User: The target is a bacterial acetaldehyde dehydrogenase: MADRKERVVATPAALALIEEIRAEHGDVLFHQSGGCCDGSVPMCYPAGEFRIGDNDILLGMAGGVPVYIGAAQGELWAHTQLILDAAPGRGGTFSLDNGRGTRFVTRGRVFTD
The starting minibinder has 76 residues: GRERIVEEAIKLIDKNGGFHPGFLRKKKLRRKLRKILRKYVKEDEYIDEIIMLLDNASDLDQFRHMLRYPLKHVPQ

Here is the predicted structure of the unmutated complex.
Amino acid sequence: MADRKERVVATPAALALIEEIRAEHGDVLFHQSGGCCDGSVPMCYPAGEFRIGDNDILLGMAGGVPVYIGAAQGELWAHTQLILDAAPGRGGTFSLDNGRGTRFVTRGRVFTD
Amino acid sequence: GRERIVEEAIKLIDKNGGFHPGFLRKKKLRRKLRKILRKYVKEDEYIDEIIMLLDNASDLDQFRHMLRYPLKHVPQ
């Protein structure tokens, strides 16, 4: 059920991966790299080690984890819901999903009027 | 150490007009940063990913922290 106020949602697969990572690493956050929804890379970082910049905004929460994106990207995606999912893969080298066999992916869904 | 690499990267930025988003889009500056990183990071794949991460930095302070983080986690 897509709510326009929910800029970010997570699939059951992504929620399961989040819980695995939180059990191992404690508090985490997501930071989306630049690009479109299909080309962006959701990076999962330890909350105490990764700094959010002045031009980053909190897009929303996924499974209790904050999801940040650059302000310009947030405006570009104002009509698109970010869907955090998980799929087979390696993950980014410096993201906490790296080397687990399953990685985070981002999908987009345009909000209906 | 890792902090020397961070300070060398900051000096490169200072010598080239200060930080701005998109600083690393210039091929010459990206190449110089690769040289600095190669003093600590042996694998080109890791260097490439560090540069990709830094390309998302919105200010100098974030650039500094975004460089520190992967340098703590690369294999030596």
């Amino acid at each position: 059920m897509a709510d326009r106020k929910e800029r970010v949602v997570a699939t059951p697969a992504a929620l399961a991966l989040i819980e695995e990572i939180r059990a191992e690493h404690g508090d985490v956050l997501f930071h989306q790299s630049g690009g479109c929804c299909d080309g962006s890379v959701p990076m999962c970082y330890p909350a105490g080690e990764f700094r959010i910049g002045d031009n980053d905004i909190l897009l929303g929460m996924a499974g209790g984890v904050p999801v940040y994106i650059g302000a310009a990207q947030g405006e570009l995606w104002a009509h698109t819901q970010l869907i955090l999912d998980a799929a087979p893969g390696r993950g980014g080298t410096f993201s906490l999903d790296n080397g687990r066999g399953t990685r985070f992916v981002t999908r987009g869904r345009v909000f209906t009027d | 150490g890792r902090e020397r690499i961070v300070e060398e990267a900051i000096k490169l930025i200072d010598k080239n007009g200060g930080f701005h988003p998109g600083f690393l889009r210039k091929k010459k500056l990206r190449r110089k940063l690769r040289k600095i990183l190669r003093k600590y990071v042996k694998e080109d794949e890791y260097i490439d990913e560090i540069i990709m991460l830094l390309d998302n930095a919105s200010d100098l302070d974030q650039f500094r922290h975004m460089l520190r983080y992967p340098l703590k986690h690369v294999p030596q």
Where do they meet?

Reply: Binder helices 3 and 4 lie across target strands and loops. Binder I50, Y69, P70 and V74 surround target F94, binder E49 hydrogen-bonds to target T93, and polar residues meet the target stretch from R51 to D56. All structures here, and all gains, losses and ties, are computed rather than measured.

User: With the start as the reference, what about editing the binder with L to Q at position 53, N to Y at 56 and Q to E at 62?

Reply: The design ranks worse, with no reliable pose. In the reference, binder N56 hydrogen-bonds to the backbone of target G34, and binder Q62 to target D56. Tyrosine may crowd the first site, and glutamate may repel the aspartate.

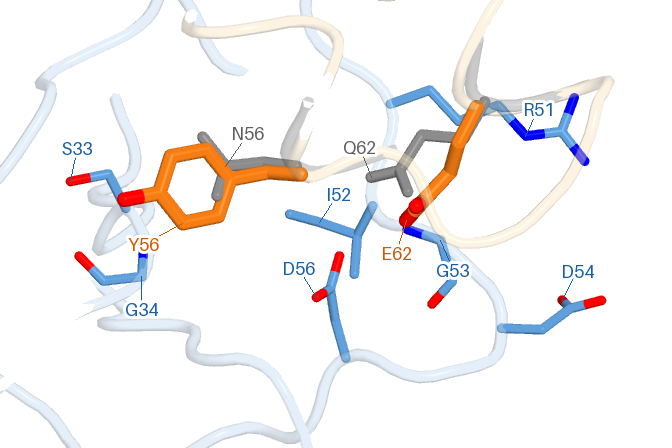
Q to E at position 62 and N to Y at 56, overlaid on the reference pose near target S33, G34 and D56, with old side chains gray, new ones orange and target residues blue. Each close-up shows one of several predicted models, with close polar atoms joined by dashes; the text counts only contacts that most of the models share.

User: And E to D at position 49, M to E at 52 and L to N at 53?

Reply: Computed binding goes down, and the binder's placement is uncertain. Binder M52 has no stable contact and L53 only grazes target Y45, but making both polar may suit this largely hydrophobic neighborhood poorly.

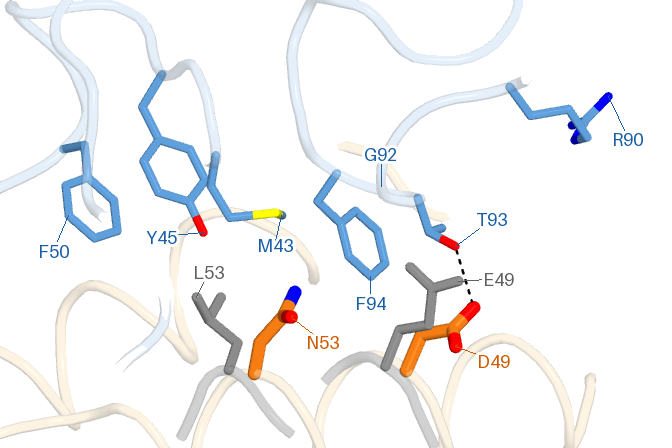
E to D at position 49 and L to N at 53, near target Y45, T93 and F94.

User: How about E to N at position 49, D to M at 61 and Y to I at 69?

Reply: It comes out behind. There is no dependable pose, but methionine cannot keep binder D61's salt bridge to target R51, and the other edits alter contacts with target T93 and F94. Any could contribute.

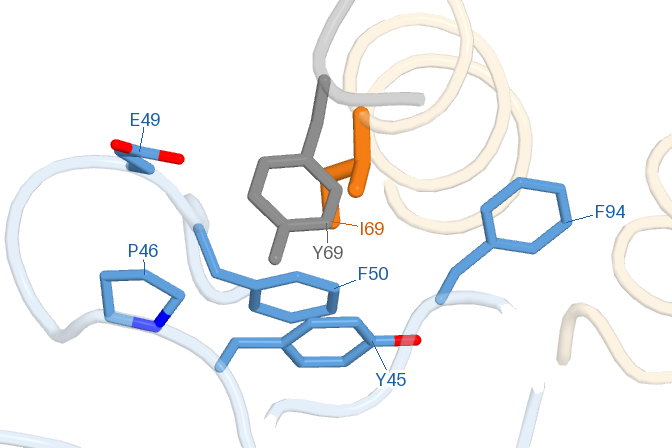
Y to I at position 69, beside target Y45, P46 and F94.

User: What follows from F to K at position 19, Y to D at 46 and P to A at 70?

Reply: The ranking hardly moves, so the reference stays. Position 19 makes no lasting contact either way, and alanine still packs against target F94. Binder Y46's packing on target T93 and one hydrogen bond to that residue disappear, apparently at little net cost.

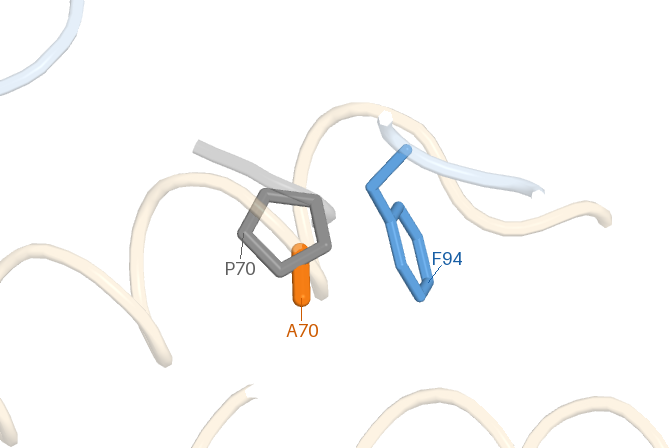
P to A at position 70, against target F94.

User: Take I to K at position 50, L to R at 53 and D to N at 59.

Reply: These edits are predicted to weaken binding, and no clear pose emerges. Binder I50 rests on target F94, with binder L53 nearby, so the likely cost is burying positive charges on a nonpolar patch.

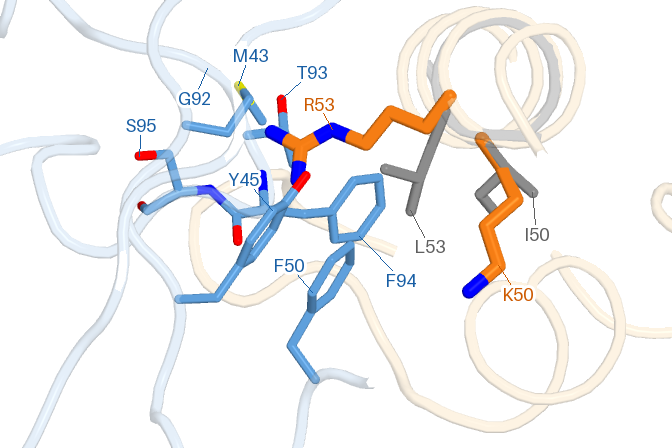
L to R at position 53 and I to K at 50, overlaid on the reference pose near target Y45 and F94.

User: What of E to K at position 49, L to S at 53 and M to G at 66?

Reply: That ranks worse, with the pose unresolved. Lysine may disrupt the hydrogen bonds to target T93, while glycine removes the side chain covering target F50 and may loosen helix 4.

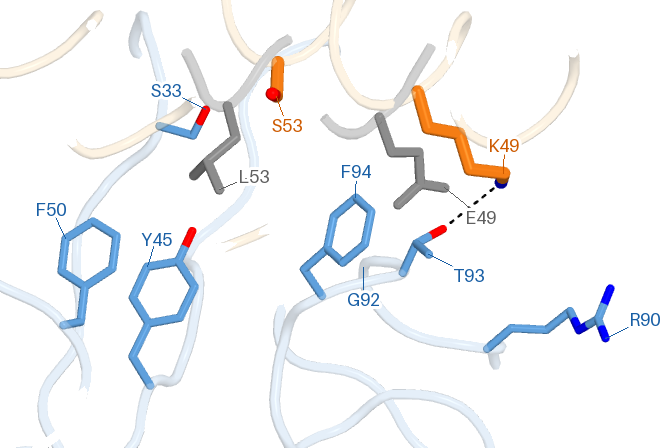
E to K at position 49 and L to S at 53, near target Y45, T93 and F94.

User: And L to M at position 53, D to N at 59 and M to V at 66?

Reply: The prediction is about level, and nothing is carried forward. Binder M53 reaches target Y45 and F94, and valine still meets target F50, but binder N59 loses the hydrogen bond to target D54's backbone. Gains, including a new salt bridge to target R90, may offset losses.

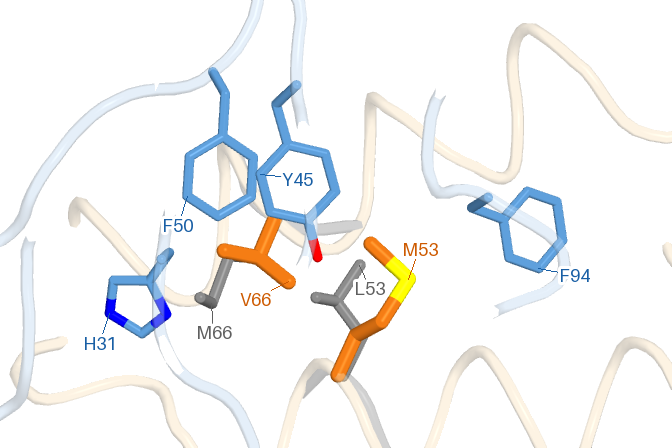
L to M at position 53 and M to V at 66, near target Y45, F50 and F94.

User: How do L to P at position 53, H to F at 65 and V to A at 74 fare?

Reply: They fall behind in the prediction, without a trustworthy pose. Proline may distort helix 3, and the other edits change side chains resting on target R51 and F94.

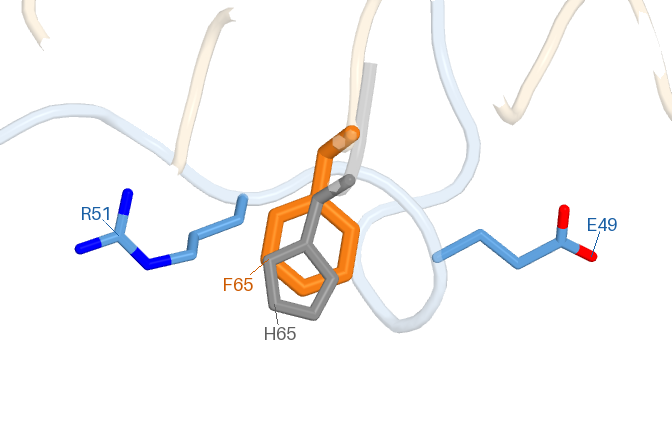
H to F at position 65, beside target E49 and R51.

User: Consider I to M at position 50, S to H at 58 and V to W at 74.

Reply: Computed binding drops. Binder S58 sits against target N55, and binder I50 and V74 against target F94. Bulkier replacements may not fit, though the pose is too uncertain to tell.

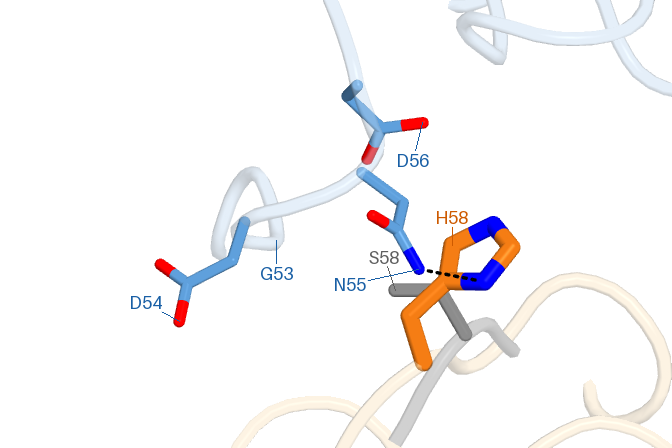
S to H at position 58, near target N55 and D56.

User: What about E to Y at position 49, I to M at 50 and N to H at 56?

Reply: This design ranks worse and has no settled placement. Rings replace the two side chains that hydrogen-bond to target T93 and G34, possibly unseating helix 3.

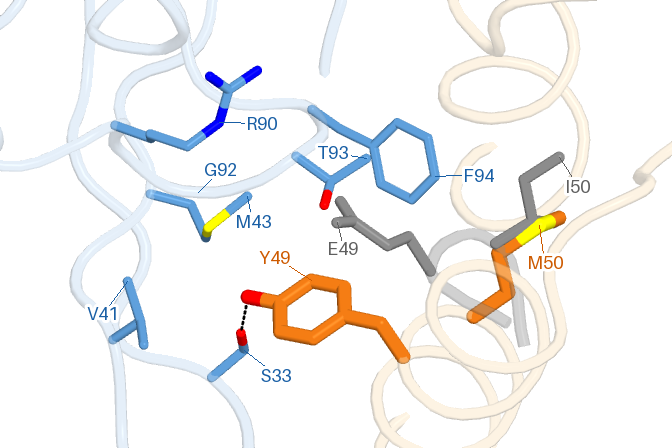
E to Y at position 49 and I to M at 50, near target T93 and F94.

User: And E to D at position 49, N to D at 56 and Y to D at 69?

Reply: Computed binding is about unchanged, so the start remains the reference. Binder D49 still hydrogen-bonds to target T93, while binder D56 keeps the bond to target G34 and adds one to target S33. Position 69 loses its broad packing, but binder Y46 and L53 now meet target F94, which may help compensate.

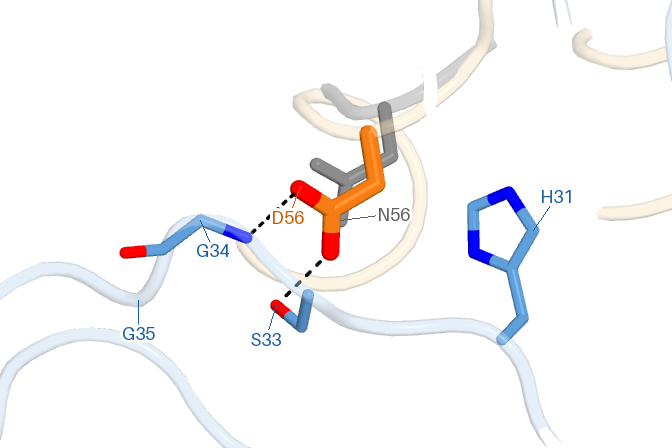
N to D at position 56, beside target S33 and G34.

User: What happens with E to L at position 49, D to E at 61 and H to Y at 73?

Reply: Binding is predicted to weaken, leaving no reliable pose. Leucine's side chain cannot hydrogen-bond to target T93, and tyrosine may not reproduce binder H73's bond to target E49.

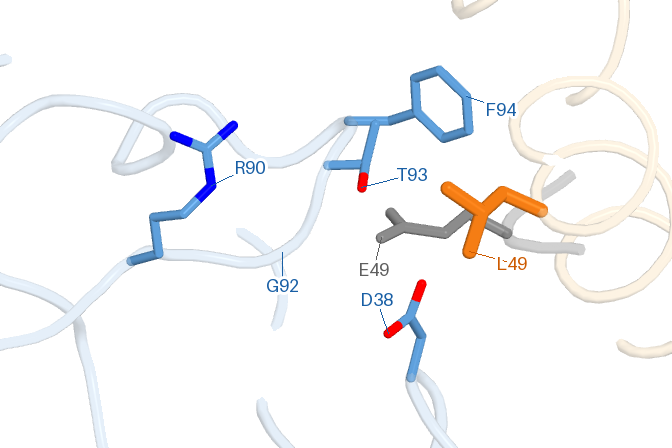
E to L at position 49, near target T93 and F94.

User: How about H to Y at position 65, M to L at 66 and Y to V at 69?

Reply: It comes out behind, its placement unclear. The original residues rest on target R51, F50 and Y45 respectively, so reshaping all three may spoil the fit of helix 4.

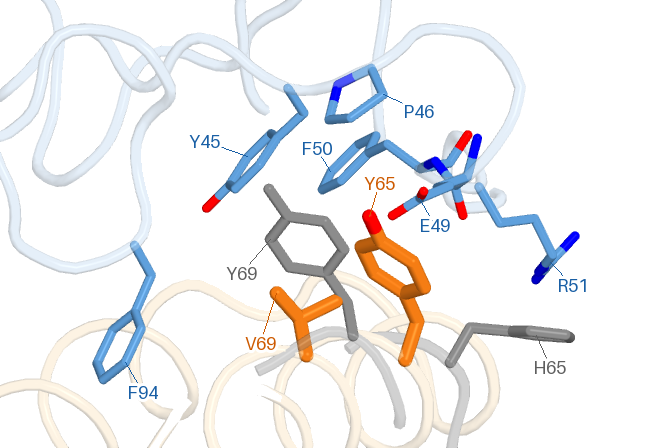
H to Y at position 65 and Y to V at 69, near target Y45, F50 and R51.

User: And K to R at position 15, Y to F at 69 and P to M at 70?

Reply: This ranks far better and becomes the reference. Binder F69 keeps its packing on target Y45, P46 and E49 while trading target F94 for F50. Binder M70 covers target F94, now joined by binder L53, and position 15 stays off the interface. Replacing proline may regularize helix 4 and enclose that ring better, but no edit is tested alone.

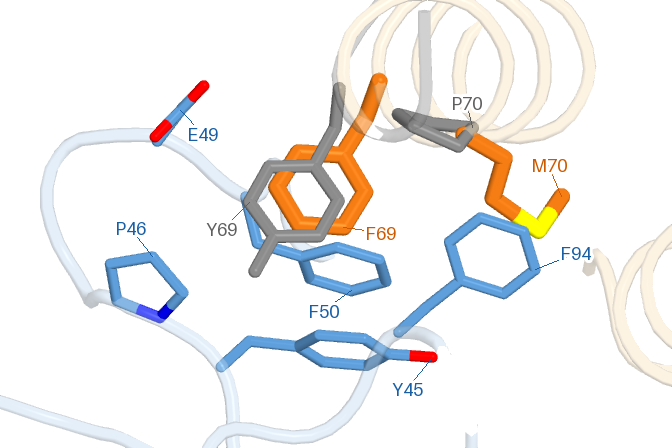
Y to F at position 69 and P to M at 70, near target Y45, F50 and F94.

User: From there, what of E to A at position 49, I to K at 50 and Q to V at 62?

Reply: Computed binding falls sharply, and no convincing pose remains. The edits remove side chains that hydrogen-bond to target T93, R51 and D56 and put a charge by target F94, plausibly undermining several anchors together.

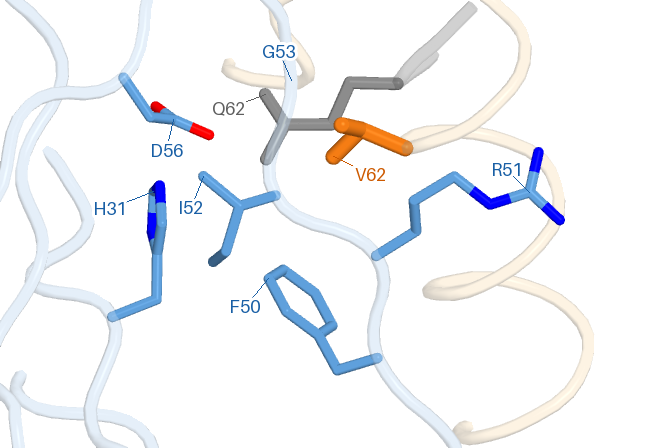
Q to V at position 62, near target R51, G53 and D56.

User: Take E to I at position 49, H to E at 65 and F to R at 69.

Reply: The design ranks worse. The binder adopts a different pose, with its I49 on target Q73 and L76 and its R69 on target A78 and H79. Its E65 only brushes target H79. The shift suggests this combination suits the original site poorly.

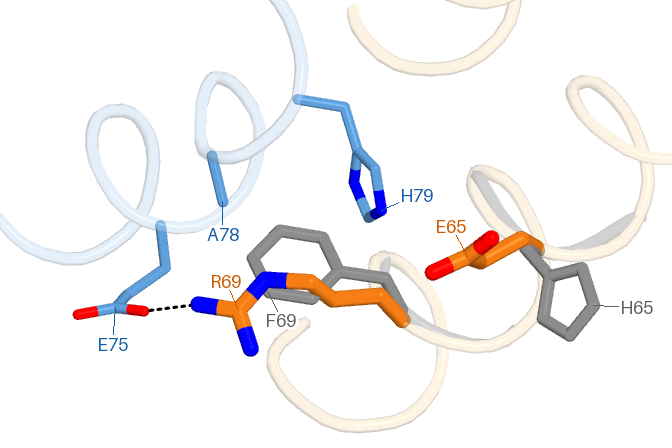
F to R at position 69 and H to E at 65, with the old binder overlaid on the new pose near target E75, A78 and H79.

User: What about M to F at position 52, R to E at 68 and F to Y at 69?

Reply: Computed binding goes up, making this the reference. Binder F52 packs against target V41, where methionine had no stable contact. Binder Y69 keeps the same partners, and E68 has no steady one. Binder S58 and D59 shift their hydrogen bonds to target D56 and N55, and a close like-charge pairing with target D54 disappears. Both the new packing and the loop adjustment may help.

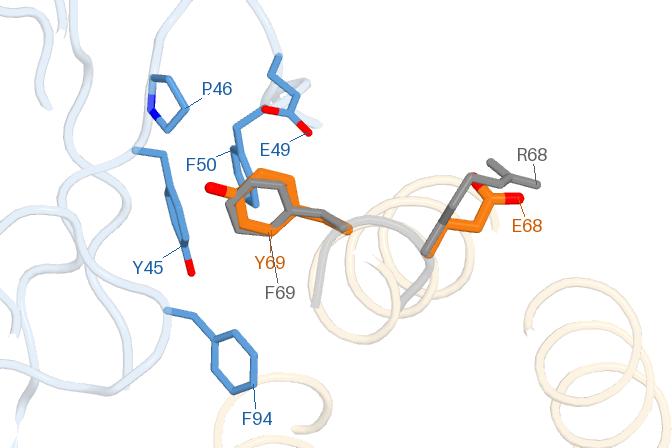
F to Y at position 69 and R to E at 68, with target Y45, P46, E49 and F50.

User: And I to L at position 50, Q to H at 62 and M to V at 70?

Reply: It comes out behind. Binder L50 and V70 still touch target F94, and histidine keeps the backbone hydrogen bonds to target R51 and G53, so the direct contacts explain little. Binder D59 does return close to target D54, which may add repulsion.

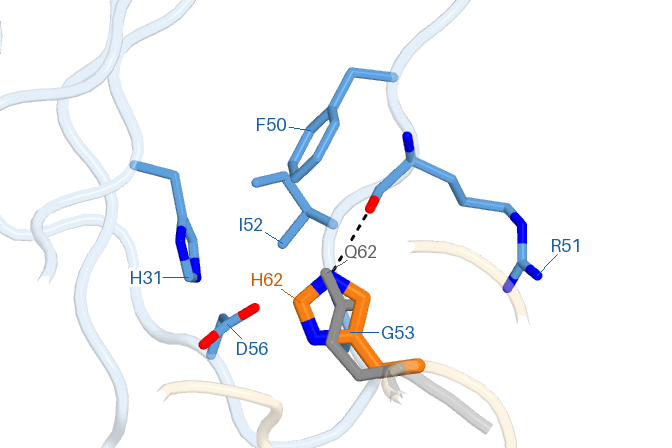
Q to H at position 62, near target R51, I52 and G53.

User: How do N to L at position 56, M to I at 66 and Y to A at 69 fare?

Reply: They are predicted to weaken binding greatly, with no dependable pose. Leucine cannot keep the hydrogen bond to target G34, and alanine cannot span target Y45, P46 and F50. Unlike the earlier design with aspartates at 56 and 69, this gives up both anchors, which may explain the drop.

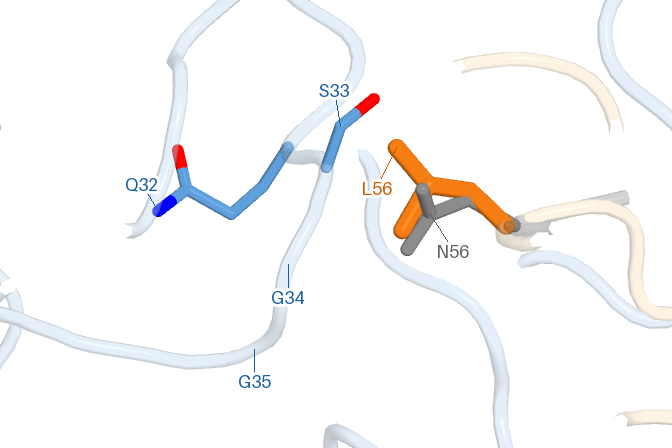
N to L at position 56, overlaid on the reference pose near target S33 and G34.

User: Which design is best overall, and what does this target want?

Reply: The best carries K to R at position 15, M to F at 52, R to E at 68 and P to M at 70, with tyrosine restored at 69. It ranks far better than the start and has a confidently predicted interface.

Its sequence is: GRERIVEEAIKLIDRNGGFHPGFLRKKKLRRKLRKILRKYVKEDEYIDEIIFLLDNASDLDQFRHMLEYMLKHVPQ

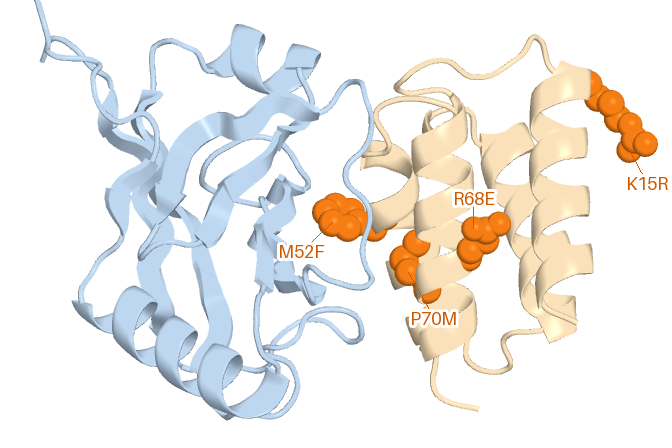
The whole final complex, with the target pale blue, the binder pale orange and side chains that differ from the start as orange spheres.

The predictions favor a hydrophobic collar around target F94, formed by binder I50, L53, M70 and V74. Both improved designs have methionine at 70 and an aromatic ring at 69, although losing that ring is tolerated in one combination. The best also places binder F52 on target V41 and keeps binder M66 on target F50.

Around this core, they favor hydrogen-bonding side chains: an acid at 49 for target T93, asparagine or aspartate at 56 for target G34, and glutamine at 62 for the backbone of target R51 and G53. Binder H65 rests on target R51, while binder K72 and H73 pair with target E49.

They disfavor designs with lysine at 50, polar residues or proline at 53, or rings and nonpolar side chains at 49, 56 and 62. Because every design combines edits, these preferences for single positions remain inferences.